# Fitting a Nanobody to a DcrB-Related Protein

The target is a DcrB-related protein from Pectobacteriaceae, possibly a single domain of it. The binder is a nanobody, a single antibody domain that reaches its target mainly through three loops, CDR1, CDR2 and CDR3. Residues in both chains are numbered sequentially from the first one shown.

Target sequence: MSGYIDRQLDLMTQHFKGWKTQAREAIWLGNNILEGESLQASYIRDGQRIWQQQAVFALDSVQILVFTLSKTAAPSAADESRFNALLGSFTFNQ

Starting design: QVQLVETGGGLVQPGGSLRLSCTASGFENNFLLETWYRQAPGKQRELVAVILKSDGKTNYTDSVRGRFTISRDNTKNMVYLQMNSLKPEDTAVYYCNVLLNGSWGQGTQVTVSS

The two are predicted to dock like this:
Amino acid sequence: MSGYIDRQLDLMTQHFKGWKTQAREAIWLGNNILEGESLQASYIRDGQRIWQQQAVFALDSVQILVFTLSKTAAPSAADESRFNALLGSFTFNQ
Amino acid sequence: QVQLVETGGGLVQPGGSLRLSCTASGFENNFLLETWYRQAPGKQRELVAVILKSDGKTNYTDSVRGRFTISRDNTKNMVYLQMNSLKPEDTAVYYCNVLLNGSWGQGTQVTVSS
Repeated sequence: MSGYIDRQLDLMTQHFKGWKTQAREAIWLGNNILEGESLQASYIRDGQRIWQQQAVFALDSVQILVFTLSKTAAPSAADESRFNALLGSFTFNQ
Repeated sequence: QVQLVETGGGLVQPGGSLRLSCTASGFENNFLLETWYRQAPGKQRELVAVILKSDGKTNYTDSVRGRFTISRDNTKNMVYLQMNSLKPEDTAVYYCNVLLNGSWGQGTQVTVSS
């Protein structure tokens, strides 16, 4: 997982103007269902900074789950708390 | 099993065109962006094109800029590479993306020769 994310971020930095990774953390989806990583990042598109909160989890050796929230403003503490709450509430229907 | 499947390669004359396609059988296998790479004989694999998943912004290596176009069909989860004005130096095996575990598809051979 970590190496996969490193490769993706390297490409973002090389090819997209003003890419910045503001935060990167290890997290769990749901109640310890899947381990993954969360990301706060931004880049410049057409003179405007676009902000993203994202999370990625490995389903198996090749498949992933991705959650994305995009904004034109930096995420607030409330935005971060809502995103984390969404991830923490996740369950697979059984 | 989940695999990356590249198609659309072939033999073309200089100045010709090809359209490459990529699928992972409907599985999510990309986090931030989709890519095309190529590997010519005796060379390292190199990035050719990228497209950002969130908004479709693209970028290209200088040697293909203006000739190649990466695109994505969000409804089919397909990635394409339209290759125009092909040159002998574009001869390579072309690969889309790389899977989470670092594995690659079989690739598709593009050969540009008279």

The starting design was modelled against a helix of the target running from about Tyr4 to His15, the neighbouring strands, and the loop around Ser61 to Gln63. In CDR1, the binder's Phe31 sat among target residues Tyr4, Ile5, Gln8, Leu39, Gln54, Val56 and Val66, and Leu33 lay against Leu11 and Met12. In CDR2, Leu52 met Met12, Phe16 and Tyr43, while Asp55 formed a salt bridge with Arg45. In CDR3, Leu100 reached a largely hydrophobic patch that included Met1, Tyr4, Ala58, Val62 and Ile64.

Structures and verdicts on binding alike were computed, not measured, and whether any of these designs really binds is unknown.

## Trial 1: Leu52 to Tyr

The substitution replaced Leu52 in CDR2, which packed against the target's Met12, Phe16 and Tyr43. Predicted binding was far weaker, so the starting design remained the best design so far. The model gave Tyr52 no reliable position, and its contacts are unknown. Perhaps the larger, more polar tyrosine suited this mostly hydrophobic site poorly.

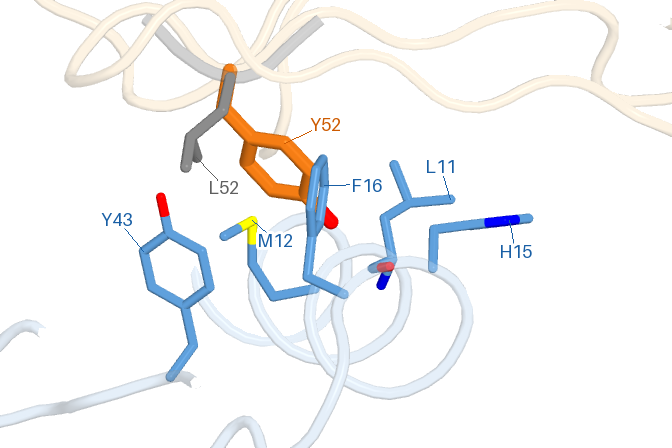
Leu52 to Tyr, laid onto the earlier design's pose, with the old side chain in gray, the new one in orange and target residues Leu11, Met12, His15, Phe16 and Tyr43 in blue. Throughout, dashed lines are the polar contacts of just the one model drawn; some don't hold up in repeat predictions, and the text doesn't count them.

## Trial 2: Leu33 to Asn

Leu33, in CDR1, packed on the target's Gln8, Leu11 and Met12, and its backbone hydrogen-bonded to Gln8. With asparagine there, the modelled interface deteriorated severely, and the substitution was dropped. No dependable placement emerged for Asn33. A likely reason is that a polar side chain was a poor partner for Leu11 and Met12.

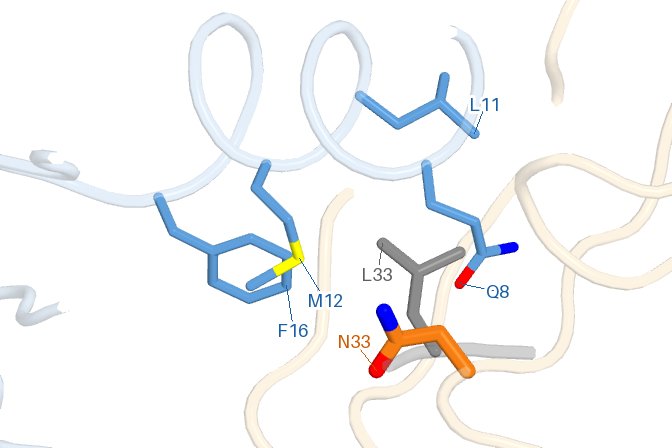
Leu33 to Asn, laid onto the earlier design's pose, near target residues Gln8, Leu11, Met12 and Phe16.

## Trial 3: Asn101 to His

In CDR3, Asn101 packed on the target's Ser61 and Val62 and shared a backbone-to-backbone hydrogen bond with Ser61. Predicted binding was reduced by the change to histidine, and the best design so far stood. His101 kept its contact with Val62 but lost both the packing and the hydrogen bond at Ser61. Nearby, Leu99 no longer packed on Val62, nor Leu100 on Ala58. The bulkier histidine may have disturbed the fit of this loop.

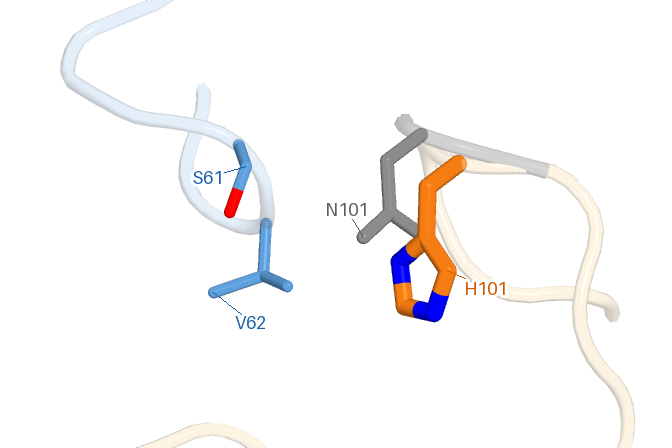
Asn101 to His, near target residues Ser61 and Val62.

## Trial 4: Asn29 to Phe and Leu32 to Tyr

Two CDR1 substitutions were made together. Asn29 offered a backbone hydrogen bond to the target's Tyr4; Leu32 packed on Gln8 and Met12, with a backbone hydrogen bond to Gln8. The pair gave weaker predicted binding and was not carried forward. Yet both backbone bonds survived, and Tyr32 gained packing on Leu9, Trp19 and Gln54 plus a hydrogen bond to Gln54. The contacts therefore do not explain the result, nor does the trial show which substitution was responsible.

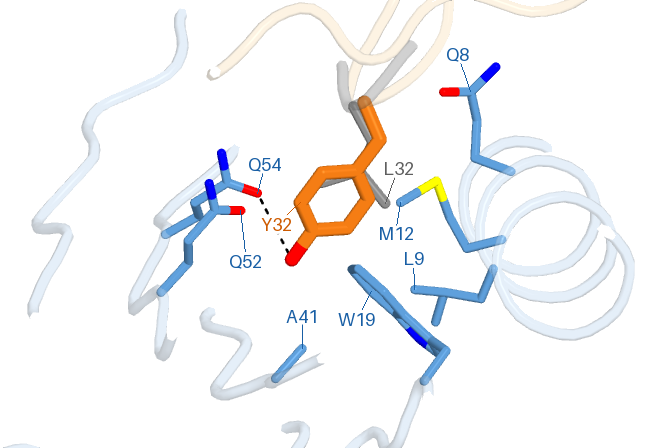
Leu32 to Tyr, near target residues Gln8, Leu9, Met12, Trp19, Ala41, Gln52 and Gln54.

## Trial 5: Ser54 to Asp and Asn59 to Asp

Both substitutions fell in CDR2. Ser54 hydrogen-bonded to the target's Gln52, while the side chain of Asn59 hydrogen-bonded to the backbone of His15 and packed on that residue. Predicted binding dropped sharply, and both original residues were kept. Neither aspartate could be placed with confidence. Each substitution added a negative charge where a neutral polar group had served, which may have been unfavourable, but their effects cannot be separated.

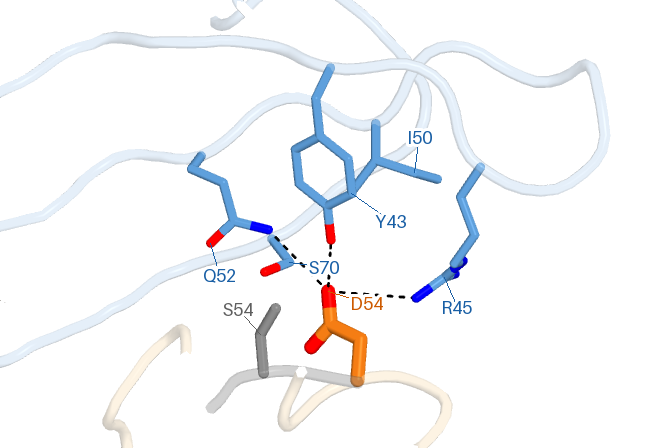
Ser54 to Asp, near target residues Tyr43, Arg45, Ile50, Gln52 and Ser70.

## Trial 6: Leu33 to Lys

Position 33 was varied again, this time from leucine to lysine, in the same setting beside the target's Gln8, Leu11 and Met12. The modelled interface deteriorated greatly, leaving the best design so far unchanged. Lys33 had no trustworthy modelled position. As with asparagine, the probable difficulty was a hydrophilic group, here a charged one, facing hydrophobic neighbours.

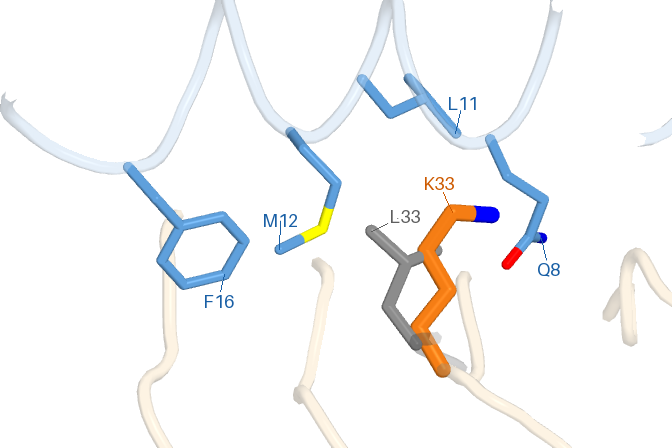
Leu33 to Lys, laid onto the earlier design's pose, near target residues Gln8, Leu11, Met12 and Phe16.

## Trial 7: Glu28 to Leu and Asn101 to Leu

This trial joined a CDR1 substitution to one in CDR3. Glu28 packed on the target's Ile64 and shared a backbone-to-backbone hydrogen bond with it; Asn101 made the same kind of bond with Ser61 and packed on Ser61 and Val62. Much weaker binding was predicted, and the pair was set aside. The model settled on no clear position for either leucine. With two sites altered at once, the loss cannot be assigned to one of them.

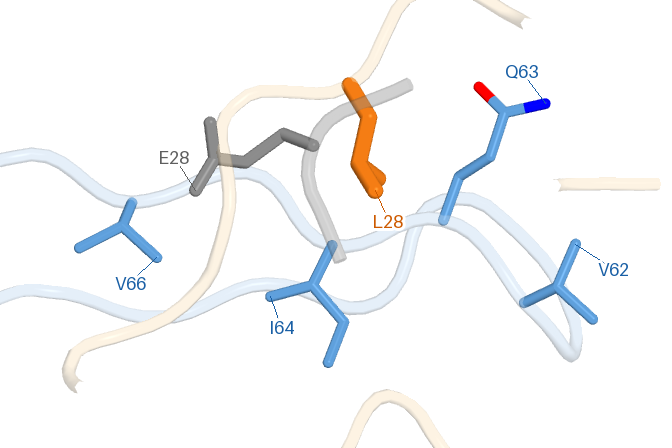
Glu28 to Leu, near target residues Val62, Gln63, Ile64 and Val66.

## Trial 8: Ser54 to Pro and Val98 to Ser

Ser54, in CDR2, hydrogen-bonded to the target's Gln52. Val98, in CDR3, made only marginal contact with Tyr4 and Arg7. Together the substitutions left predicted binding far weaker, and neither was retained. Where the new side chains would sit remained unclear. Proline has no side-chain hydroxyl with which to replace serine's hydrogen bond, a possible contributor, though the trial does not isolate it from the change at position 98.

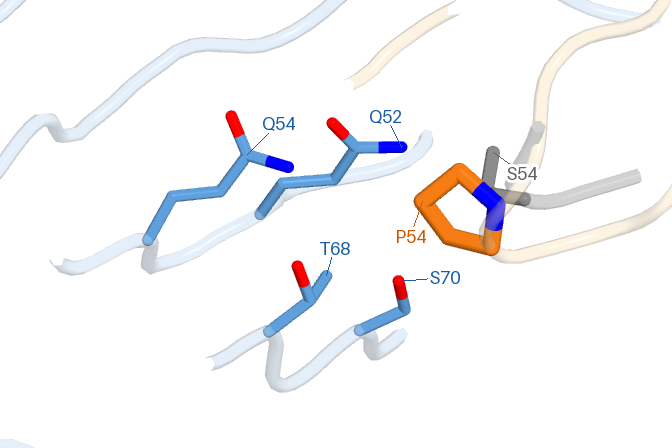
Ser54 to Pro, near target residues Gln52, Gln54, Thr68 and Ser70.

## Trial 9: Asp55 to Asn

Asp55, in CDR2, was richly connected: a salt bridge, packing and a backbone hydrogen bond with the target's Arg45, and a hydrogen bond to Tyr43. Changing it to asparagine made predicted binding far weaker, so aspartate stayed. Asn55 received no confident placement. Asparagine is close to aspartate in size but uncharged, so the loss of negative charge opposite Arg45 is the likeliest reason.

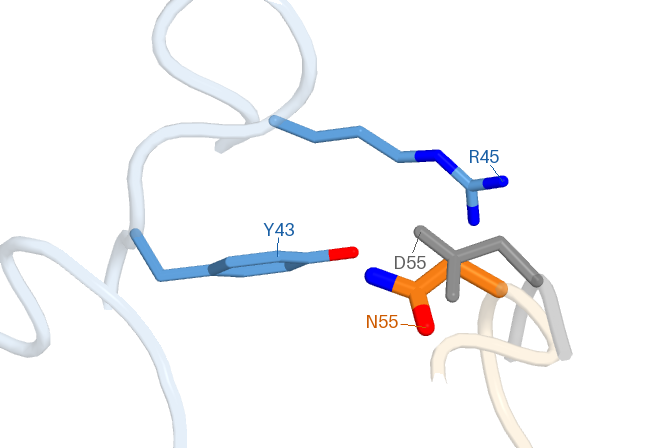
Asp55 to Asn, laid onto the earlier design's pose, near target residues Tyr43 and Arg45.

## Trial 10: Glu28 to Phe

Glu28 still packed on the target's Ile64 and held its backbone-to-backbone hydrogen bond there when phenylalanine took its place. Predicted binding was stronger, and the Phe28 design became the best design so far. Phe28 left Ile64 and packed on Leu59. Elsewhere, Leu33 gained packing on Phe16 and Leu100 a backbone-to-backbone hydrogen bond with Val62, while Asn29 lost its bond to Tyr4. Exchanging a charged side chain for a hydrophobic one beside Leu59 plausibly helped.

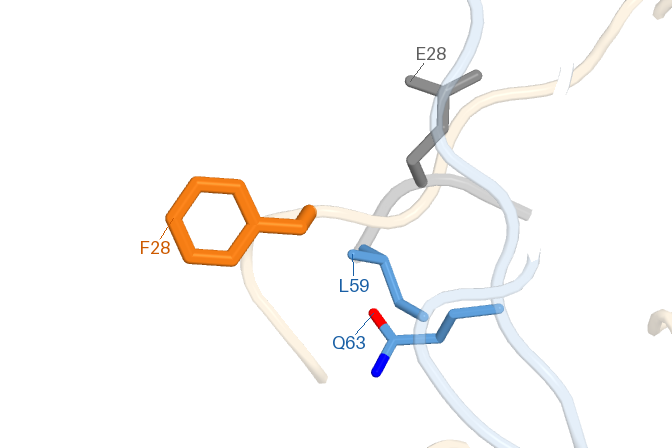
Glu28 to Phe, with the old binder laid onto the new pose, near target residues Leu59 and Gln63.

## Trial 11: Phe28 to Leu and Ser54 to Thr

The new Phe28 packed on the target's Leu59, and Ser54 hydrogen-bonded to Gln52. Both were substituted together. The modelled interface improved again, and the pair was carried forward. Leu28 packed on Gln63, and Thr54 hydrogen-bonded to Tyr43 instead of Gln52. Leu47 gained packing on Leu11, but Leu52 lost its contact with Tyr43, and Leu100 its backbone bond with Val62. These mixed shifts do not identify a cause, and the trial alone cannot divide the credit.

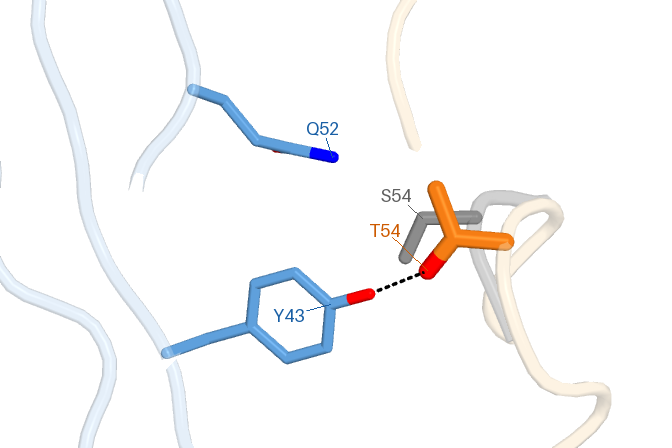
Ser54 to Thr, with the old binder laid onto the new pose, near target residues Tyr43 and Gln52.

## Trial 12: Thr54 to Ser

Thr54, which hydrogen-bonded to the target's Tyr43, was returned to serine while Leu28 stayed in place. Predicted binding was essentially unchanged, and the best design so far kept its threonine. Ser54 made the same hydrogen bond to Tyr43, consistent with the hydroxyl shared by both residues. Because serine did as well here, the gain in trial 11 appears to have come mainly from Leu28.

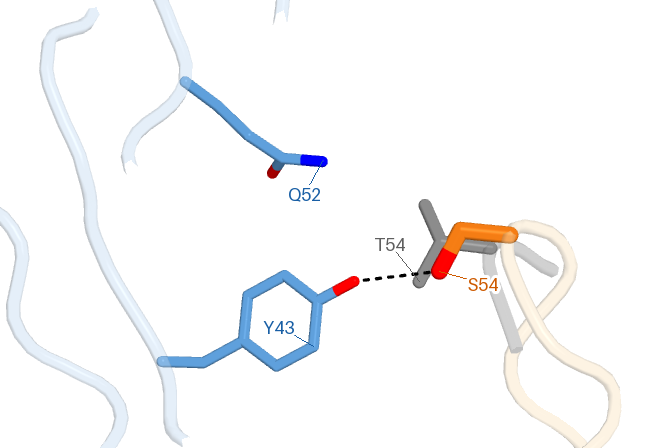
Thr54 to Ser, near target residues Tyr43 and Gln52.

## Trial 13: Asp55 to Pro and Asn59 to Ser

In the current model, Asp55 packed on the target's Arg45, without the salt bridge seen earlier. Asn59 still hydrogen-bonded through its side chain to the backbone of His15. Substituting both made predicted binding far weaker, and they were restored. Neither new residue had a well-defined position. Proline removed the negative charge near Arg45, which may have mattered, but the shorter serine at position 59 could also have contributed.

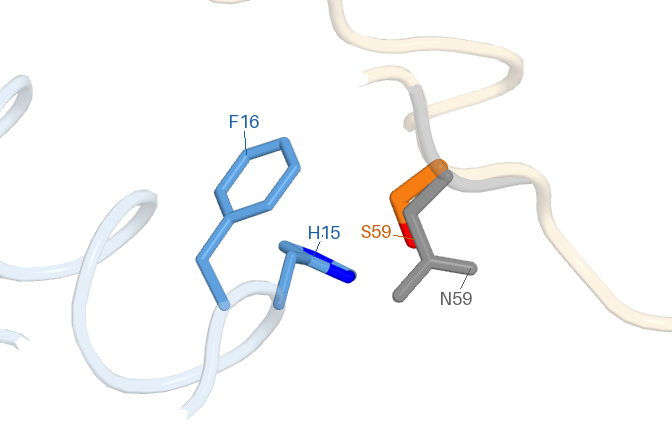
Asn59 to Ser, laid onto the earlier design's pose, near target residues His15 and Phe16.

## Trial 14: Phe27 to Asn and Val50 to Tyr

Phe27, in CDR1, made a backbone hydrogen bond to the target's Gln63; Val50, in CDR2, packed on His15 and Phe16. After both substitutions the modelled interface was far poorer, and the earlier residues remained. The contacts of Asn27 and Tyr50 could not be established. Tyrosine is much larger than valine and may have crowded its site, although the change at position 27 is an equally open explanation.

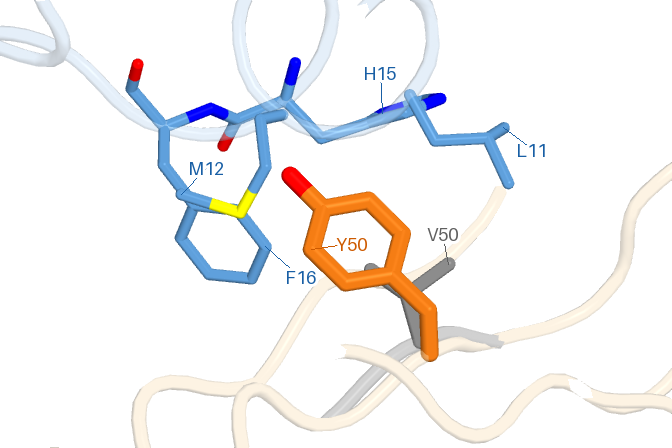
Val50 to Tyr, laid onto the earlier design's pose, near target residues Leu11, Met12, His15 and Phe16.

## Trial 15: Asn59 to His and Asn101 to Ser

Asn59 bonded to the backbone of the target's His15 and packed on that residue, while Asn101 packed on Ser61 and shared a backbone-to-backbone hydrogen bond with it. The double substitution brought a large fall in predicted binding and was rejected. Neither replacement was positioned convincingly. Both changed the size of a side chain at an established contact, but the trial cannot say which change did the harm.

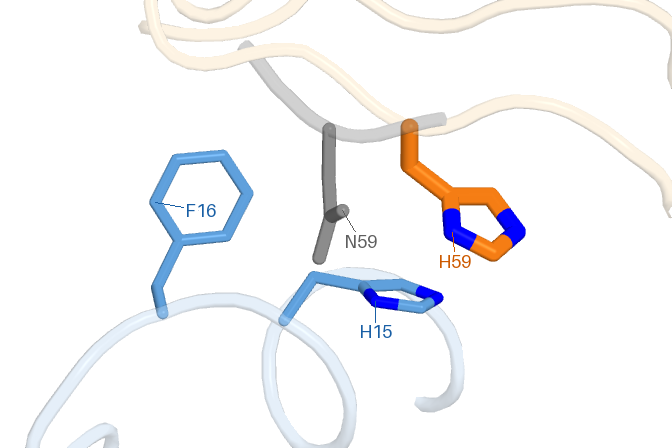
Asn59 to His, near target residues His15 and Phe16.

## Trial 16: Asp55 to Asn

This substitution, first tried in trial 9, was repeated with Leu28 and Thr54 present. Asp55 now packed on the target's Arg45. Predicted binding was again much reduced, and aspartate was kept. Asn55 again lacked a credible modelled position. The repeated loss supports the inference that a negative charge is valuable near Arg45, even though the current model showed no explicit salt bridge.

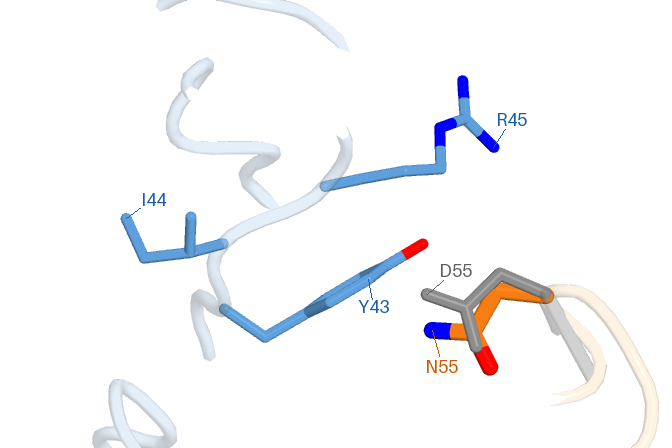
Asp55 to Asn, laid onto the earlier design's pose, near target residues Tyr43, Ile44 and Arg45.

## Trial 17: Gly102 to Arg

Gly102, in CDR3, lay at the edge of the interface, with only slight contact with the target's Arg7. Putting arginine there led to far weaker predicted binding, and glycine was retained. The model could not fix the position of Arg102. A large, positively charged side chain near another arginine would be expected to meet both crowding and charge repulsion.

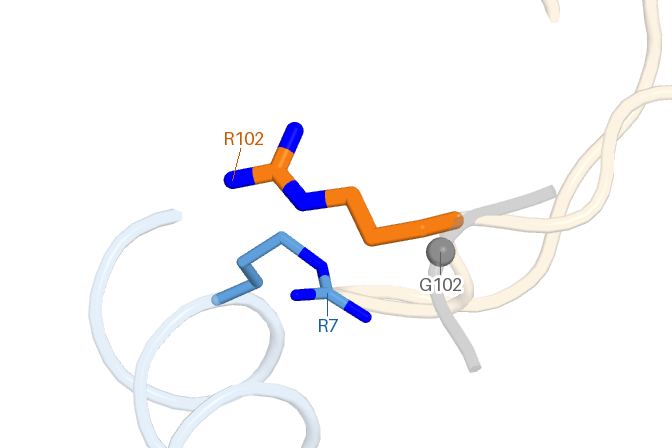
Gly102 to Arg, laid onto the earlier design's pose, near target residue Arg7.

## Trial 18: Phe31 to Tyr

Phe31, in CDR1, packed on the target's Tyr4, Gln8, Leu39, Gln54 and Val56, and its backbone hydrogen-bonded to Tyr4. Tyrosine in its place caused a severe loss of predicted binding, and the substitution was not kept. No firm position was found for Tyr31. Since tyrosine differs from phenylalanine by one hydroxyl, the site probably had little tolerance for that added polar group.

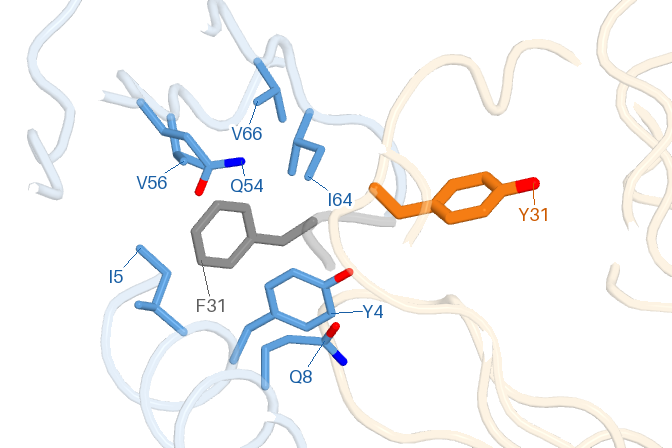
Phe31 to Tyr, near target residues Tyr4, Ile5, Gln8, Gln54, Val56, Ile64 and Val66.

## The final design

The best design overall was the one from trial 11, carrying Leu28 and Thr54. Its predicted binding was far stronger than that of the starting design, though confidence in its modelled interface was only moderate.

Final design: QVQLVETGGGLVQPGGSLRLSCTASGFLNNFLLETWYRQAPGKQRELVAVILKTDGKTNYTDSVRGRFTISRDNTKNMVYLQMNSLKPEDTAVYYCNVLLNGSWGQGTQVTVSS

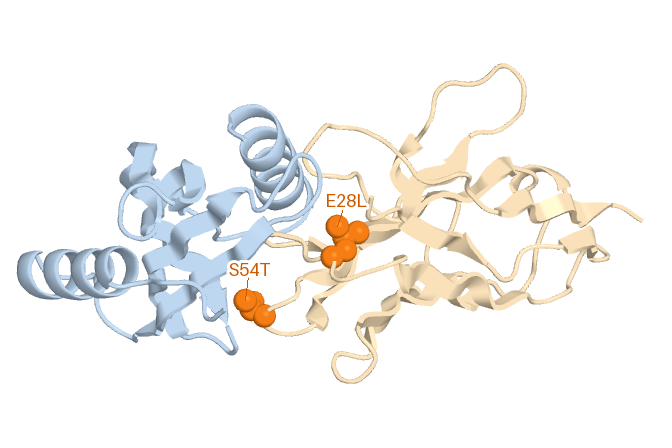
The whole final complex, with the target in pale blue, the binder in pale orange and the side chains that differ from the start shown as orange spheres.

## What this target wants from a binder

The predictions favor a hydrophobic centre. Position 31 called for phenylalanine, against Tyr4, Leu39 and Val56 of the target; even tyrosine was costly. Position 33 called for leucine near Leu11 and Met12, with asparagine and lysine both failing. Leucine also suited position 52, beside Met12 and Phe16, better than tyrosine. Leu100 made broad hydrophobic contacts but was never varied, so its importance is inferred from the model alone.

At position 28, hydrophobic residues were favored over glutamate, with leucine apparently better than phenylalanine. Leucine did appear in the failed pair of trial 7, but its later success makes the accompanying Asn101 to Leu a more likely culprit.

Polar contacts were selective. Position 55 should keep aspartate, facing Arg45: asparagine failed in two backgrounds, and proline failed alongside another change. Position 54 accepted serine or threonine equally well; aspartate and proline were tried there only in losing pairs. Asn59 is best retained for its bond to the backbone of His15, but its replacements were always tested with a second substitution, so that advice is less certain. Asn101 also merits keeping, since histidine alone weakened predicted binding and the other replacements appeared in losing pairs.

The predictions advise against polar or charged groups facing Leu11 and Met12, loss of the negative charge near Arg45, and a bulky positive residue at position 102 near Arg7. Positions 27, 29, 32, 50 and 98 were changed only in pairs, so their individual preferences remain open.